Mutating a minibinder against a Brevibacillus recombinase

The target is a Brevibacillus protein containing a resolvase/invertase-type recombinase catalytic domain, and this may be just one domain of it: MVAVFIRTASDDFRKTERQMESYMPHVKNVAHKVYIEIDVKTIDSDRPGLSQLIADIEAGLVNKVICHSAERISRNPVELGKFMQLANQKNVPLVFAE

The starting binder, 82 residues long: MSVEEIAEEIFKKLLEIAKEGSADEEMIGDLVEFFIKIGEGRFYLSINAPPDPKAQELQARIIYIFLDVVAEHLEELKKKAQ

This is the structural model for those sequences.
Amino acid sequence: MVAVFIRTASDDFRKTERQMESYMPHVKNVAHKVYIEIDVKTIDSDRPGLSQLIADIEAGLVNKVICHSAERISRNPVELGKFMQLANQKNVPLVFAE
Amino acid sequence: MSVEEIAEEIFKKLLEIAKEGSADEEMIGDLVEFFIKIGEGRFYLSINAPPDPKAQELQARIIYIFLDVVAEHLEELKKKAQ
């Protein structure tokens, strides 16, 4: 299925709704899964959405990832690099939607 | 309101949608699976939908309920995180 990954800070919360409306037509009648992380404070290192997306890619369930930008996946370049390497290894294209 | 109470509110509203559904909507609800994790630092929802317009409409309703409850309690959660 297509994966739609959304991450916002609490001060960008209303932009999450607009971003969903922006790309939902592109997944209309396409099997897809939406992953939404909303960051409330900066000290929480747990990434349940990213962890689930990684697991689904590793299981071969994902054929494309749509997200707003690479930093939404991770601001840590090591973590982002590992994610992009996994996606490449599994032949999962990353599509950035604005 | 605590993290657990916010999660309960979300599930309660989602159960109300399930109770209002027809037999066809119940079958569509079985095709839409979701997972919610509520923590002090992060809120998370994942939710799938098959390529069916009614299943995707239900998916959107669930997302908006999640977002509405989060928005309603966001100020309270920020105060507790301090």

The site centres on the target strand from H32 to I38. Binder residues 43 to 49 run alongside it, hydrogen bonding backbone to backbone. The binder's third helix covers the adjoining hydrophobic surface of target F13, M20, V34, I36 and I38, while binder K37, R42 and Y44 gather around target P48. All structures and binding outcomes here come from computation, not measurement. Mutations are always in the binder, and the starting design is the first running best.

1. With S46K and L74A, the modelled interface deteriorates. The strand's S46 lies against target Y35; lysine keeps that contact and forms a salt bridge with target D56, but also brings its positive charge close to target K33. In the third helix, alanine all but loses the leucine's contact with target S10. Either cost could outweigh the new bridge.

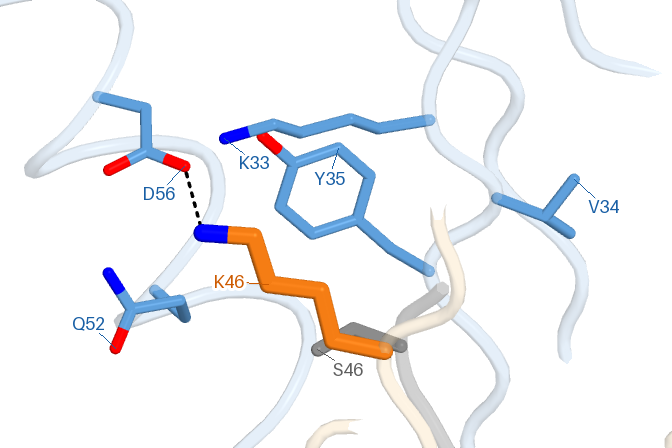
S46K near target K33, Y35 and D56, with the old side chain gray, the new one orange and target residues blue. Throughout, dashed lines are the polar contacts of just the one model drawn; some don't hold up in repeat predictions, and the text doesn't count them.

2. G41M with Y44F is predicted to weaken binding greatly, leaving no reliable placement for the binder. Loop residue G41 only grazes target V40, whereas Y44 rests against target P48, G49 and Q52. Phenylalanine removes just a hydroxyl, so I suspect the loop, which may need glycine's backbone freedom.

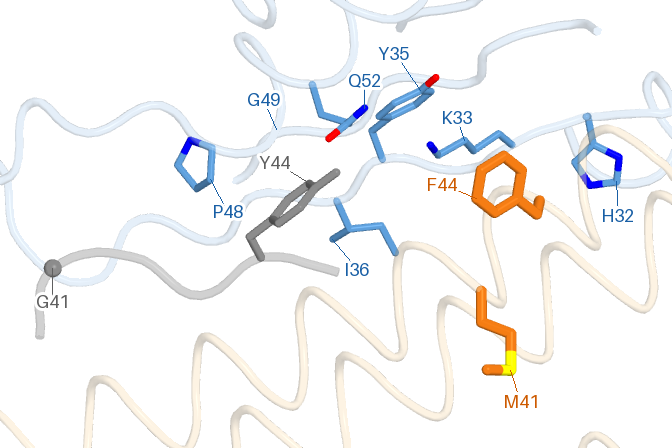
Y44F and G41M, overlaid on the earlier pose, with target Y35, P48, G49 and Q52.

3. D68N and K78N, both in the third helix, leave computed binding about the same. N68 removes a like-charge pairing with target E17, and position 78 stays marginal beside target S10. Any relief may be offset by the contacts that binder Y64, F66 and V70 lose.

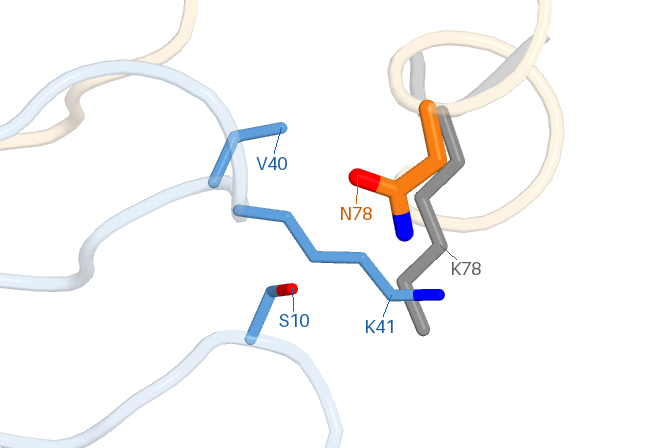
K78N with target S10, V40 and K41.

4. For I47D plus N48D, the predicted effect is strongly negative, and no dependable complex emerges. In the running best, I47 makes backbone hydrogen bonding contact with target V34, and N48 lies against target K33. Aspartate is a poor strand former, so two in succession plausibly disrupt the pairing.

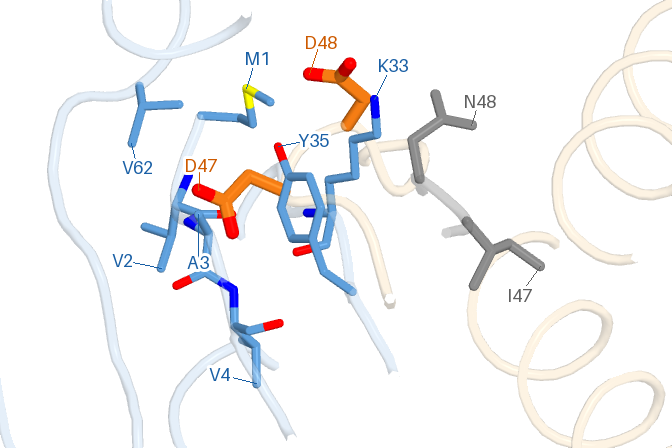
I47D and N48D, overlaid on the earlier pose, with target V2, V4, K33 and Y35.

5. Computed binding goes down with I63M and A71W in the third helix. Methionine meets the same target residues as isoleucine (M20, V34 and I36), and tryptophan adds target S10 to alanine's contact with F13. However, binder Y64 loses target E17 and V70 loses F13, so the extra bulk may disturb how the helix sits.

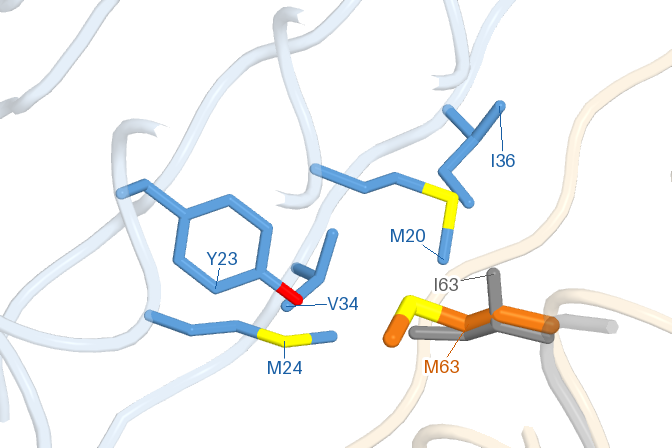
I63M among target M20, V34 and I36.

6. The pair E40K and A81S is predicted to weaken binding. Position 40, in the second helix, trades a glancing contact with target V40 for equally faint ones with D44 and D46, forming no salt bridge. Near the C-terminus, serine touches target K41 just as alanine does. These contacts do not explain the decline.

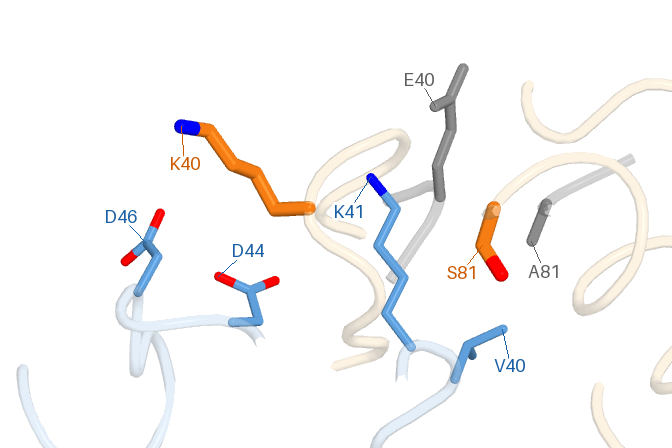
A81S and E40K with target V40, K41, D44 and D46.

7. G41V and I63Y make the modelled interface deteriorate sharply, to the point that the binder's position is uncertain. Valine restricts the glycine loop, and tyrosine puts a large, polar-tipped ring where isoleucine nestles among target M20, V34 and I36. Either could be responsible.

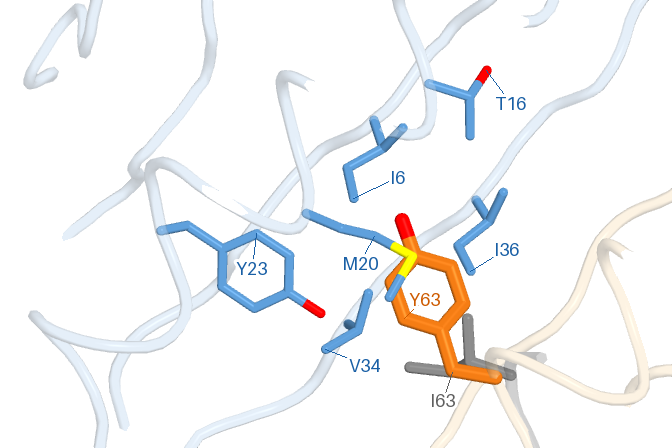
I63Y with target M20, Y23, V34 and I36.

8. With R42M and F66L, computed binding falls steeply and the model finds no trustworthy arrangement. The loop's R42 forms a salt bridge with target D39 and hydrogen bonds to the backbone of D44 and D46, though it also sits near the like-charged R47. F66, in the third helix, covers target I38. Methionine cannot make those polar contacts and leucine offers less surface, but their effects cannot be separated.

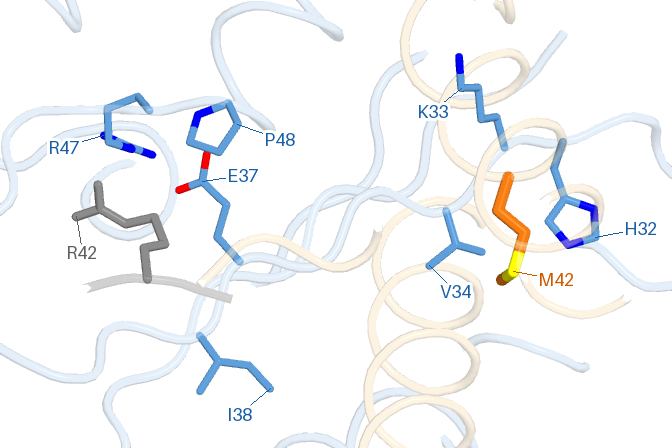
R42M, overlaid on the earlier pose, with target E37, R47 and P48.

9. The predicted effect of G41A with L74M is heavily negative, again without a credible complex. Methionine is a mild replacement for the leucine beside target S10. Every variant lacking G41 has now lost its placement, which suggests that even a methyl group is unwelcome there, although each carries a second mutation.

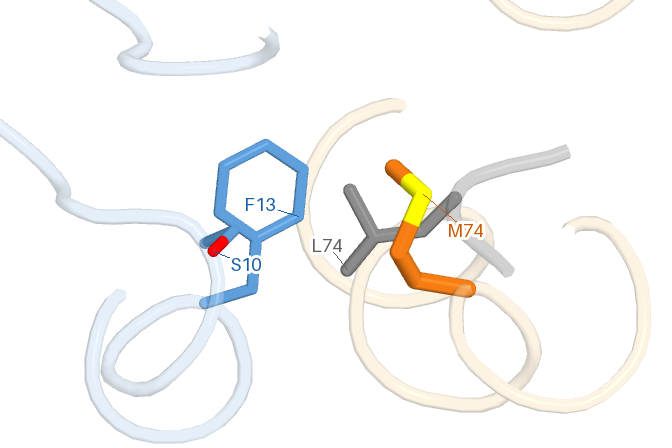
L74M beside target S10 and F13.

10. E40T and S46P are predicted to weaken binding severely, and the docking becomes unreliable. E40 hardly reaches the target, but S46 lies mid-strand against target Y35. Proline lacks an amide hydrogen and constrains the backbone, so it probably distorts the pairing strand.

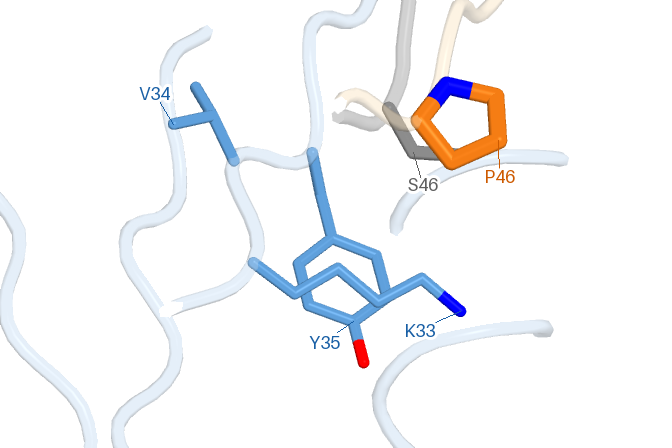
S46P with target K33, V34 and Y35.

11. Combining Y64P with A81S sends computed binding far down, with no well-defined complex. Proline removes the tyrosine's contact with target E17 and is likely to kink the third helix. It is the stronger suspect, since the complex holds together with A81S in variant 6.

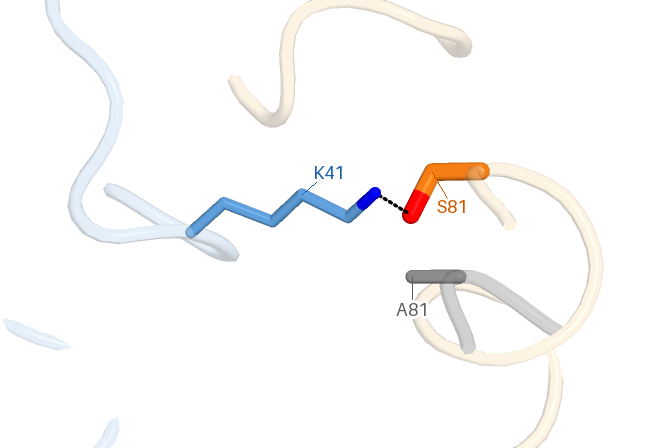
A81S beside target K41.

12. With R42P and L74I, the modelled interface improves. Proline gives up all of arginine's contacts, including the unfavourable approach to target R47, and may instead stiffen the loop ahead of the strand. Isoleucine reaches target F13 as well as S10, and binder K37 gains a hydrogen bond to target Q52. Neither mutation can be credited alone, but losing arginine's contacts now looks insufficient to explain variant 8. This becomes the running best.

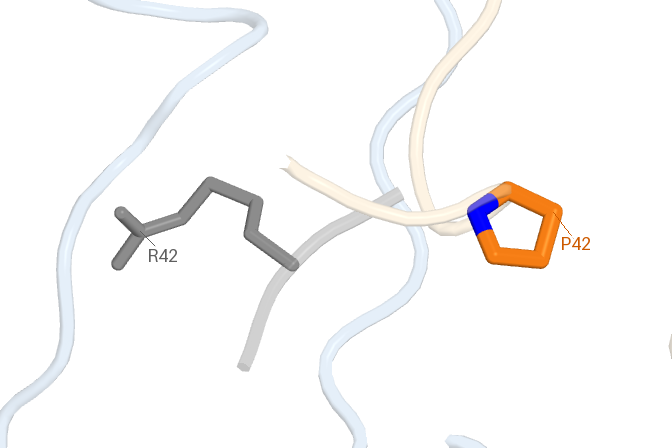
R42P in the superposed binders, with no target residue near enough to draw.

13. F43L and L67T, made on that new background, are predicted to weaken binding. L43 preserves the backbone hydrogen bond with target I38 but loses the ring's contact with V40. In the third helix, T67 exchanges leucine's contact with target T16 for a hydrogen bond to E17. That polar gain seems not to repay the lost hydrophobic cover, and binder D30's salt bridge with target K33 also disappears.

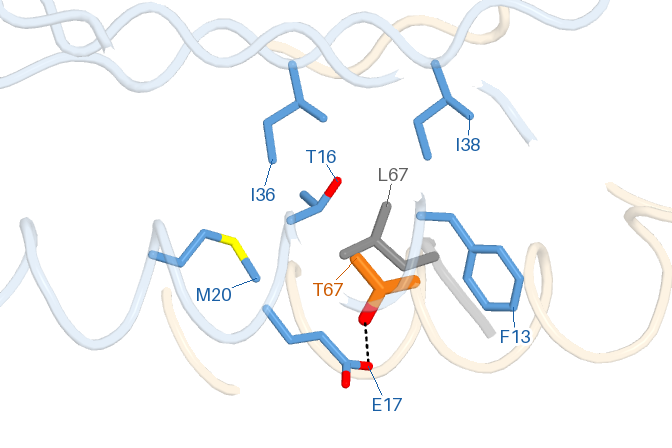
L67T with target F13, T16 and E17.

14. The modelled interface deteriorates markedly with N48P and I74T. Proline nearly loses the asparagine's contact with target K33 and may strain the strand's end, since binder P51 also lets go of target N29. Threonine still meets target S10 and F13, but with a more polar surface. The links from binder D30 to target K33 and from K37 to Q52 are lost.

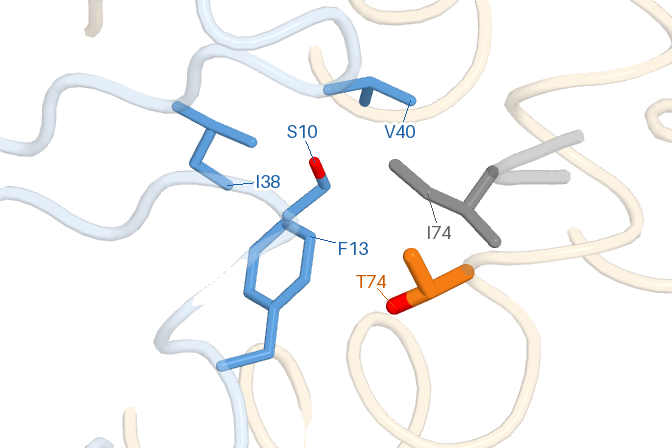
I74T with target S10, F13, I38 and V40.

15. For Y44A together with P53E, the predicted effect is positive. Alanine keeps the contact with target P48 while giving up G49 and Q52, and position 53, at the start of the third helix, still only brushes target N29. Binder F66 gains target I36, though A71 loses F13. Perhaps the smaller side chain lets the binder settle better, but the contacts do not establish this. Both mutations join the running best.

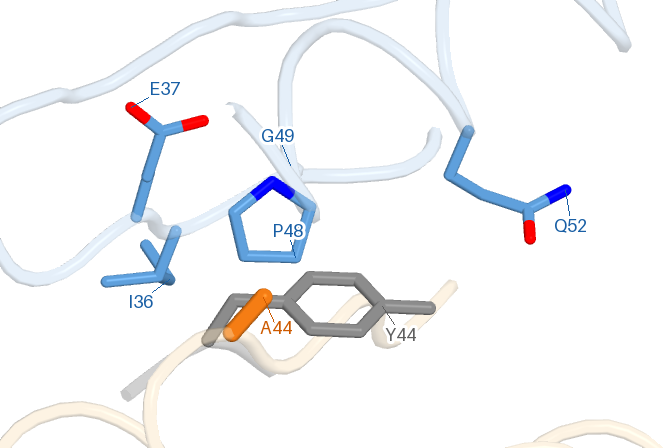
Y44A with target P48, G49 and Q52.

16. N48E and K78E drive computed binding down sharply. E48 remains against target K33 without forming a salt bridge, while E78, previously a marginal lysine, hydrogen bonds to target S10 and contacts V40. Meanwhile binder D30, K37 and F43 lose target K33, Q52 and V40 respectively. The new contacts may come at the price of shifting established ones.

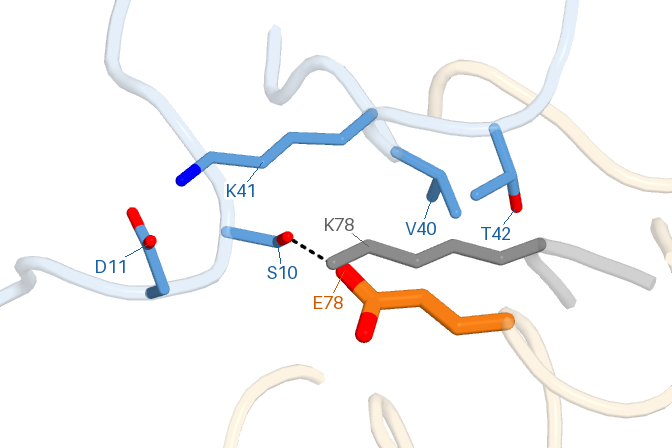
K78E with target S10, D11 and V40.

The best design overall is variant 15, carrying R42P, Y44A, P53E and L74I. Its interface is confidently modelled, and it is predicted to bind far better than the start: MSVEEIAEEIFKKLLEIAKEGSADEEMIGDLVEFFIKIGEGPFALSINAPPDEKAQELQARIIYIFLDVVAEHIEELKKKAQ

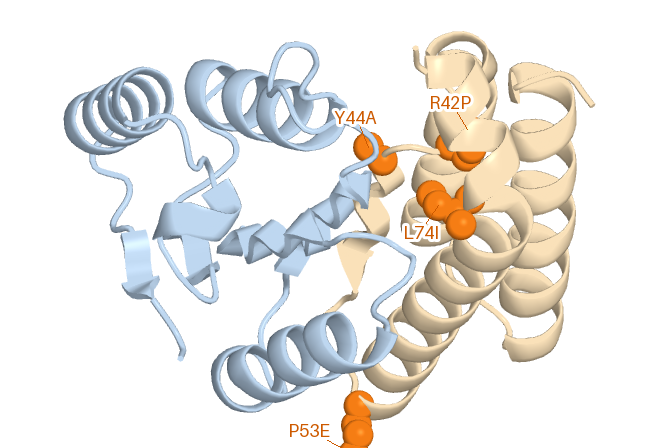
The final complex, with the target pale blue, the binder pale orange and the mutated side chains as orange spheres.

The predictions favor a binder that pairs with the target's strand, using the backbones of F43, L45, I47 and A49 against target I38, I36, V34 and H32. Beside it they favor hydrophobic side chains: I63 over target M20, V34 and I36, F66 over I36 and I38, Y64 and L67 against F13, and isoleucine at 74 near S10. Polar residues serve the rim, with binder D30 meeting target K33, K37 meeting Q52, and Q56 and Q59 hydrogen bonding along the stretch from V27 to H32. Proline at 42 and alanine at 44 both fit.

Because the mutations come in pairs, the cautions are inferences. The predictions favor keeping G41 and N48, and avoiding proline or aspartate in the pairing strand, proline in the middle of the third helix, extra bulk at 63 and 71, and polar replacements at 67 and 74. An added salt bridge or hydrogen bond is no guarantee of a better modelled interface.